# Designing a minibinder for Tctex-type 3

The binder covers the exposed strand edges and largely nonpolar face of a β-sheet, together with a flanking helix, on mouse dynein light chain Tctex-type 3. All structures and binding changes described here are computational predictions, not experimental observations.

Target sequence: MEGYQRPCDEVGFNADEAHNIVKECVDGVLGGNDYNENNINQWTASIVEQSITHLVKLGKAYKYIVTCAVVQRSPYGFHTASSCFWDTTSDGTCTIRWENRTMNCIVNVFAVAIVL

Starting binder, 64 residues: GKKKIIIRYTYGDIKVKIIIIVDDDDYYDDDEDKTFSYFLLPKSKNGNVLAIPIKIYIPKKKKN

Folding the sequences together gives this model.
């Protein structure tokens, strides 16, 4: 059962909006750069910080969990998967996959709606 | 209600499983939002390390 997909016309969490926000953050931090193991910690930390900052500006009542990983590009690839046991009508997730010639980046966003 | 999020990563021989438990009915009852930061450093057989920062944001309670 693939019950973690959200219908486009009924979602509380706007995954497309979140995707665009995070993609711009990743582009800003990683764009024009090549893989460098000495910078990975700084880059990934910057991406999660900027992503949270911009997501919060949407003013929606969510707890956000943001993860980021950047790896050197390789023949075996870089993969992620998630399973969420939550409220499919209000909660949501977005995975941003980014790559250039030398790097793969994955950002996972999870938004948990706050019950008032 | 408690919510559960399981995240898996695969990069060569590095395999990571992260489990996050989140409650949806709590706010921080103060004047500012809270964030929590974690770094996971899984290591391959060859000594390669994958750094995965995790940031969790919890907003402050709105006043009417």
């Amino acid at each position: 059962m693939e019950g973690y997909q959200r219908p486009c016309d009924e979602v509380g969490f706007n995954a497309d909006e979140a995707h665009n926000i995070v993609k711009e953050c990743v582009d800003g931090v990683l764009g024009g750069n090549d893989y460098n193991e000495n910078n990975i910690n700084q880059w990934t930390a910057s991406i999660v910080e900027q992503s949270i900052t911009h997501l919060v500006k949407l003013g929606k009542a969510y707890k956000y969990i943001v993860t980021c990983a950047v790896v050197q590009r390789s023949p075996y690839g870089f993969h992620t998967a998630s399973s969420c046991f939550w409220d499919t009508t209000s909660d949501g997730t977005c995975t941003i996959r980014w790559e250039n010639r030398t790097m793969n980046c994955i950002v996972n966003v999870f938004a948990v709606a706050i019950v008032l | 209600g408690k919510k559960k999020i399981i995240i898996r990563y695969t990069y060569g021989d590095i395999k990571v499983k992260i489990i996050i438990i989140v409650d949806d009915d709590d706010y921080y009852d103060d004047d500012e939002d809270k964030t929590f930061s974690y770094f996971l450093l899984p290591k391959s057989k060859n000594g390669n390390v994958l750094a995965i920062p995790i940031k969790i944001y919890i907003p402050k309670k709105k006043k009417n």

The binder's first strand pairs with the target backbone from His79 to Phe85, and its fourth strand pairs with target Tyr64 to Cys68. Each mutant is built from and compared with the running best, initially this starting binder. Mutations carry forward only when the mutant improves on it.

## 1. D23S, Y27L and L50N

Together, D23S, Y27L and L50N are predicted to be harmless. Binder position 27 trades target Ile114 for Lys63 and Val112, while positions 23 and 50 release target Lys63 and Phe78, respectively. These loop contacts appear replaceable.

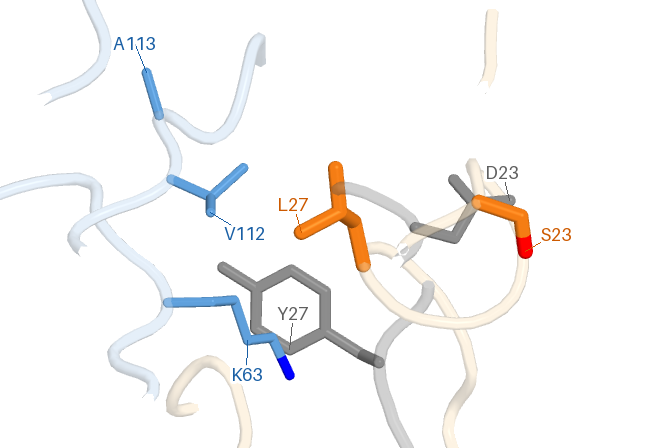
Y27L and D23S near target Lys63 and Val112, with the old binder overlaid on the new pose (old side chains gray, new orange, target blue). In every panel, a dashed line is a polar contact in that particular model; the description keeps to bonds found in a majority of the models.

## 2. D24F and A51L

The pair D24F and A51L is predicted to be neutral. Binder residue 24 loses its backbone hydrogen bond and packing with target Val115, and only grazes Lys63. The larger binder Leu51 settles against target Asn41, possibly compensating.

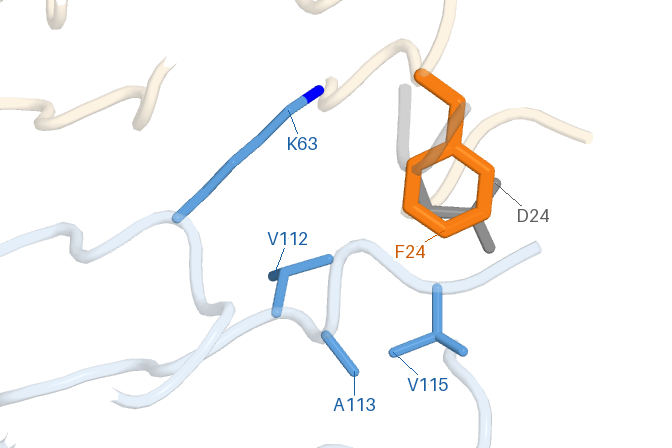
D24F beside target Lys63, Val112 and Val115.

## 3. I5D and Y11V

With I5D and Y11V, the mutant is expected to be a much weaker binder. No reliable complex emerges. Binder Ile5 normally nestles among target Cys84, Trp86 and Phe110, where a charge would probably be costly. Valine lacks the ring and hydroxyl of binder Tyr11, which covers target Val71, Tyr76 and Phe78 and bonds to the Gln72 backbone. Either mutation could be responsible.

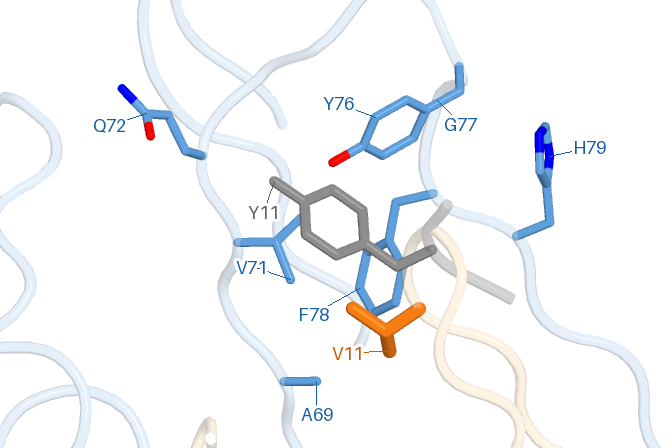
Y11V laid onto the earlier pose, near target Val71, Gln72, Tyr76 and Phe78.

## 4. R8Y and Y27W

Introducing R8Y and Y27W is predicted to make little difference. Binder Tyr8 keeps the backbone bonds and adds packing against target Ala81. Binder Trp27 retains target Ile114, reaches Leu116 and bonds to the Val115 backbone. Why these additions bring no gain is unclear.

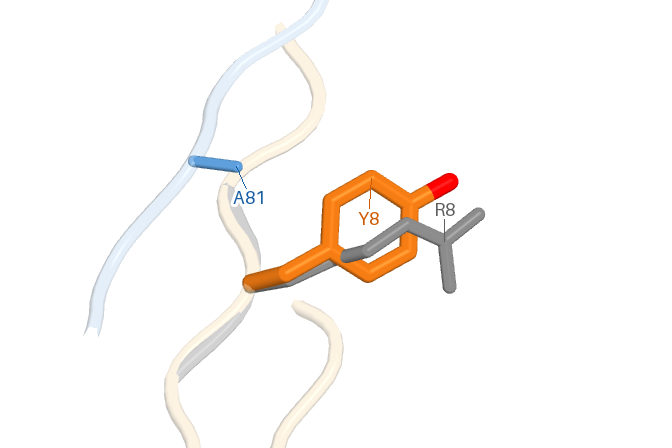
R8Y beside target Ala81.

## 5. I6F, I7M and I58G

The combination I6F, I7M and I58G is predicted to be harmful. Binder Phe6 and Met7 still meet target Phe85 and Phe110, and the methionine also reaches Thr67. However, binder Gly58 gives up packing against target Lys63, as does its neighbor Tyr57 against target Tyr64. Glycine may loosen the strand, although its effect is not isolated.

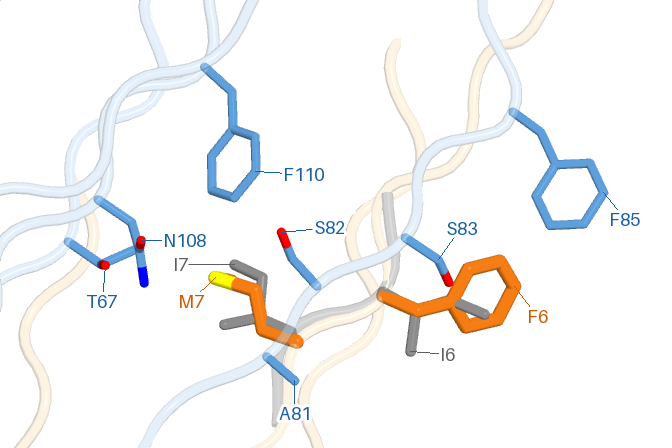
I7M and I6F near target Thr67, Phe85 and Phe110.

## 6. K4E, Y28D and I54T

K4E, Y28D and I54T are predicted to be harmless. Binder Glu4 still pairs with target Phe85, binder Thr54 still rests on target Thr67, and binder position 28 remains free. The charge reversal is plausibly tolerated because strand pairing uses backbone atoms.

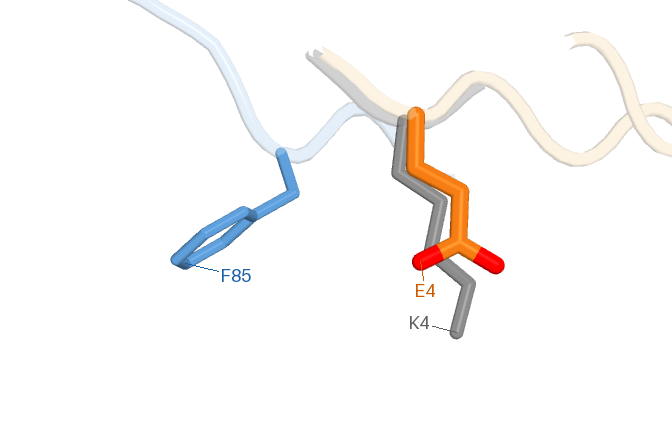
K4E beside target Phe85.

## 7. T10K, D26E and P53Y

The mutant carrying T10K, D26E and P53Y is expected to be a much stronger binder, and becomes the running best. Binder Tyr53 preserves the backbone bond to target Cys68 and contacts with Thr44 and Val48, adding Ala45 and a hydrogen bond to Glu49. Tyrosine plausibly suits a strand better than proline while reaching farther along the helix.

Binder Glu26 exchanges a bond to target Lys63 for packing against Ile114 and Leu116, and binder Lys10 stays paired with target His79. The gain belongs to the mutations as a group.

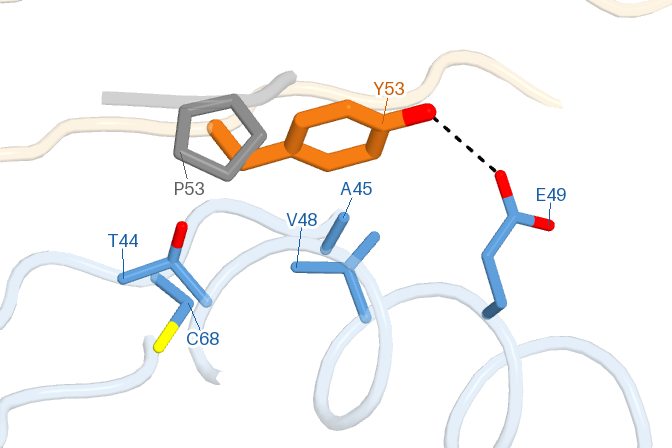
P53Y near target Thr44, Ala45, Val48, Glu49 and Cys68.

## 8. K4E, R8I and Y9F

Adding K4E, R8I and Y9F is predicted to be neutral. Binder positions 4 and 8 keep their backbone bonds, although packing against target Phe85 fades. Binder Phe9 loses the hydrogen bond to target Thr67 but still meets Ala69, Phe78 and Thr80, suggesting that the hydroxyl is dispensable.

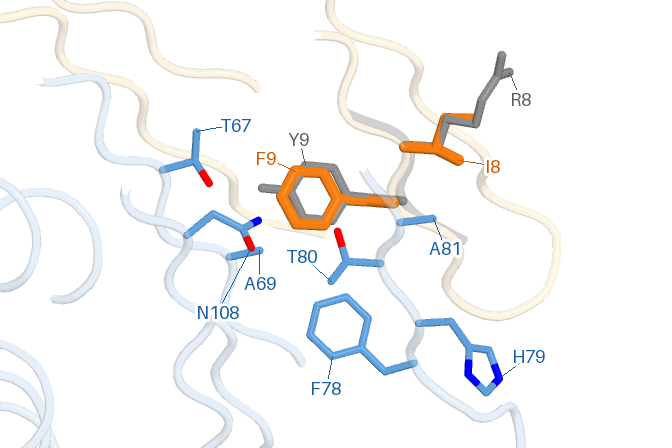
Y9F and R8I near target Thr67, Phe78, Thr80 and Ala81.

## 9. K4E, Y9F and E26D

K4E and Y9F with the reversion E26D are predicted to be harmless. Binder Glu4 holds target Phe85, and binder Phe9 again sheds only its bond to target Thr67. Binder Asp26 lets go of target Ile114 and Leu116, so that packing seems unnecessary for the earlier gain.

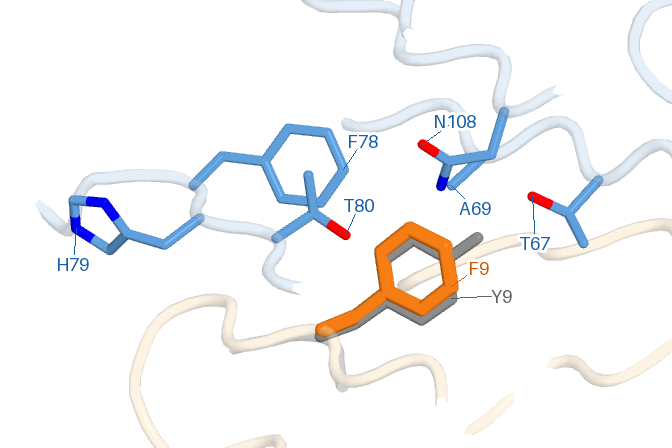
Y9F near target Thr67, Ala69, Phe78 and Thr80.

## 10. I7P, D24N and Y57F

Combining I7P, D24N and Y57F is predicted to be very harmful. The binder can no longer be placed with confidence. Proline may distort the first strand where binder Ile7 meets target Phe110. The other mutations could disturb binder Asp24's contact with target Val115, or binder Tyr57's fit against target Ile52, Val56 and Tyr64.

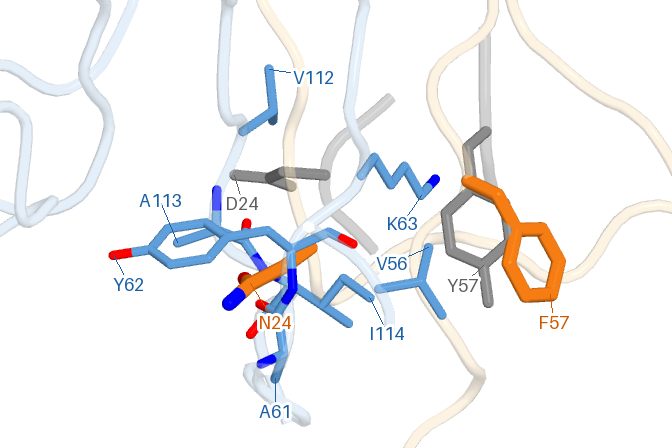
Y57F and D24N laid onto the earlier pose, near target Val56, Lys63 and Ile114.

## 11. D25E, E26I and K55I

D25E, E26I and K55I are expected to give a far weaker binder, with no dependable bound structure. Isoleucine cannot reproduce the salt bridge from binder Lys55 to target Glu49, but mutant 1 loses that bridge harmlessly. Disruption of the binder loop, where Asp25 meets target Lys63 and Glu26 meets target Ile114 and Leu116, may also matter.

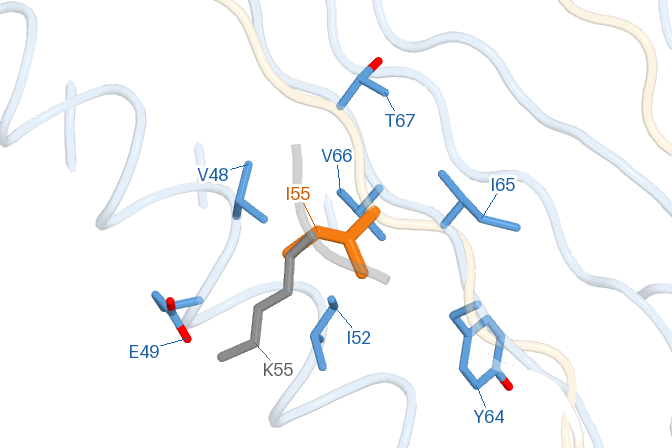
K55I laid onto the earlier pose, near target Glu49, Ile52 and Val66.

## 12. K10R, I20A and V49I

The set K10R, I20A and V49I is predicted to be severely harmful, leaving the binding arrangement uncertain. In the running best, binder Lys10 pairs with target His79, binder Val49 only skims the target, and binder Ile20 rests on target Ile65. Alanine could leave a cavity there, though the two conservative mutations cannot be excluded.

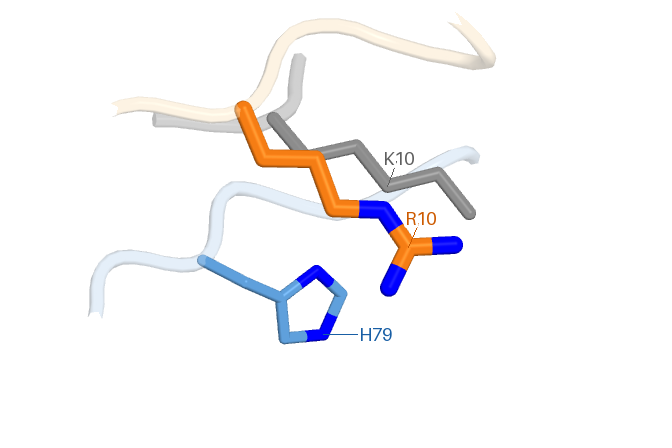
K10R laid onto the earlier pose, beside target His79.

## 13. Y11W, A51L and I56V

Y11W, A51L and I56V are predicted to be neutral overall. Binder Trp11 loses the bond to target Gln72 but covers Val71, Tyr76 and Phe78, suggesting that another aromatic ring can serve. Binder Leu51 trades target Ile40 and pairing with Val70 for Asn41 and Thr44. Binder Val56 still reaches target Ile65.

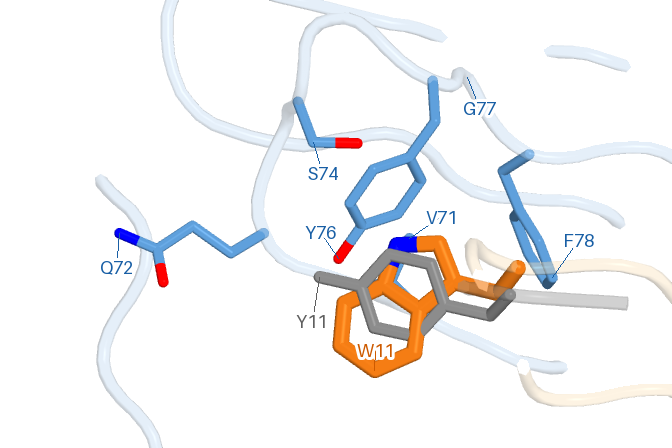
Y11W near target Val71, Tyr76 and Phe78.

## 14. Y9F and L41K

Pairing Y9F with L41K is predicted to be helpful, and both join the running best. Whereas binder Leu41 merely brushes target Asn41, lysine lies against Ile40 and Asn41 and hydrogen-bonds to Asn41 and the Glu37 backbone. Nearby, binder Lys43 gains a salt bridge to target Glu37.

Binder Phe9 retains target Ala69 and Thr80 but loses Thr67 and Phe78. Lysine's long chain and charged tip seem well suited to the partly polar helix surface, although neither mutation is tested alone.

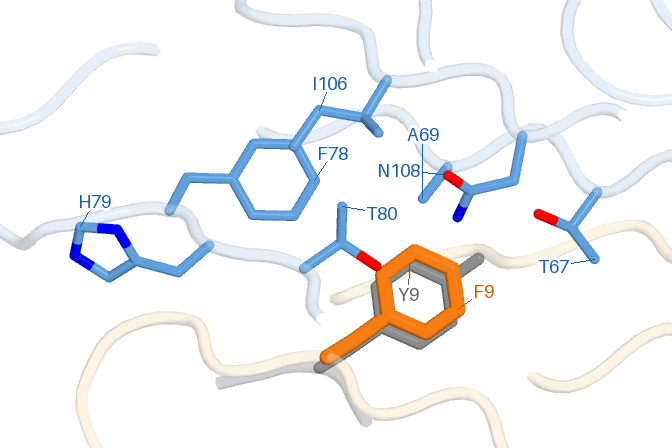
Y9F near target Thr67, Ala69, Phe78 and Thr80.

## 15. I6E and D24E

The mutations I6E and D24E are predicted to be harmless. Binder Glu6 loses packing against target Phe85 but keeps its backbone bond to Ser83, which apparently suffices. Binder position 24 makes only glancing contact before and after.

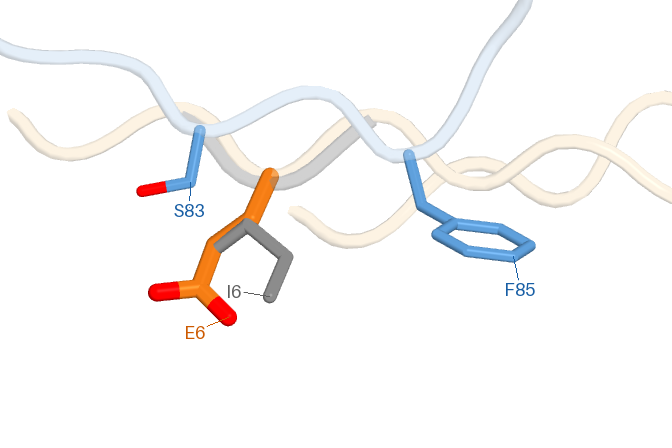
I6E beside target Ser83 and Phe85.

## 16. I6V, E26Q and N48D

With I6V, E26Q and N48D, the binder is expected to be about equally strong. Binder Val6 stays paired with target Ser83 but leaves Phe85. Binder position 26, previously free, gains a backbone bond to target Lys63, and binder Asp48 replaces packing against target Tyr76 with a hydrogen bond. These exchanges may balance out.

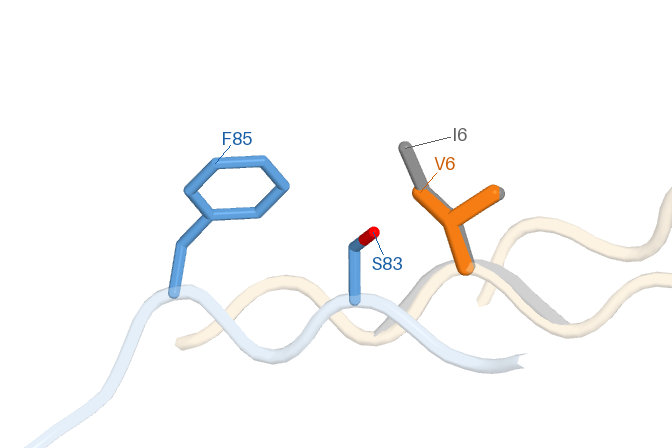
I6V beside target Ser83 and Phe85.

## What the target wants from a binder

The overall best is mutant 14, carrying Y9F, T10K, D26E, L41K and P53Y. Its interface is confidently modelled, and it is expected to be a much stronger binder than the starting design.

Final sequence: GKKKIIIRFKYGDIKVKIIIIVDDDEYYDDDEDKTFSYFLKPKSKNGNVLAIYIKIYIPKKKKN

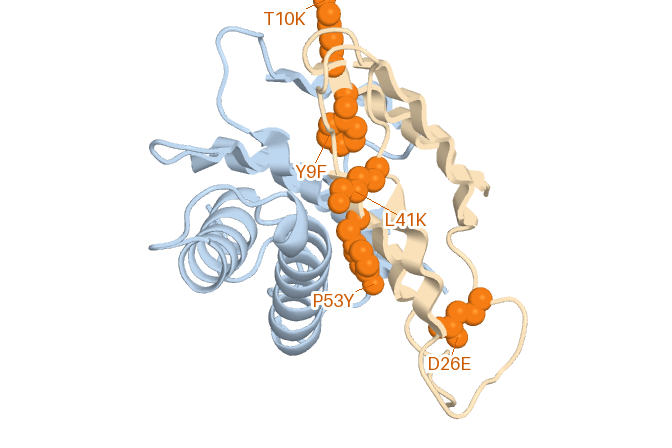
The final complex, with the target pale blue, the binder pale orange and side chains that differ from the start as orange spheres.

The predictions favor a binder that pairs with both sheet edges, through positions 4 to 10 and 51 to 57. Between the edges, they favor hydrophobic side chains at binder positions 5, 7, 20 and 56, and aromatic rings at 9 and 11. Along the target helix, the best design offers Tyr53, Lys55 and Tyr57, with Lys41 and Lys43 near target Glu37.

Binder positions 4, 6 and 8 accept varied side chains, and extra loop contacts near the target's C-terminus bring no clear benefit. The changes to avoid, inferred from combined mutations, are charge at binder position 5, proline or glycine in the pairing strands, small side chains at 11 or 20, and possibly a nonpolar residue at 55.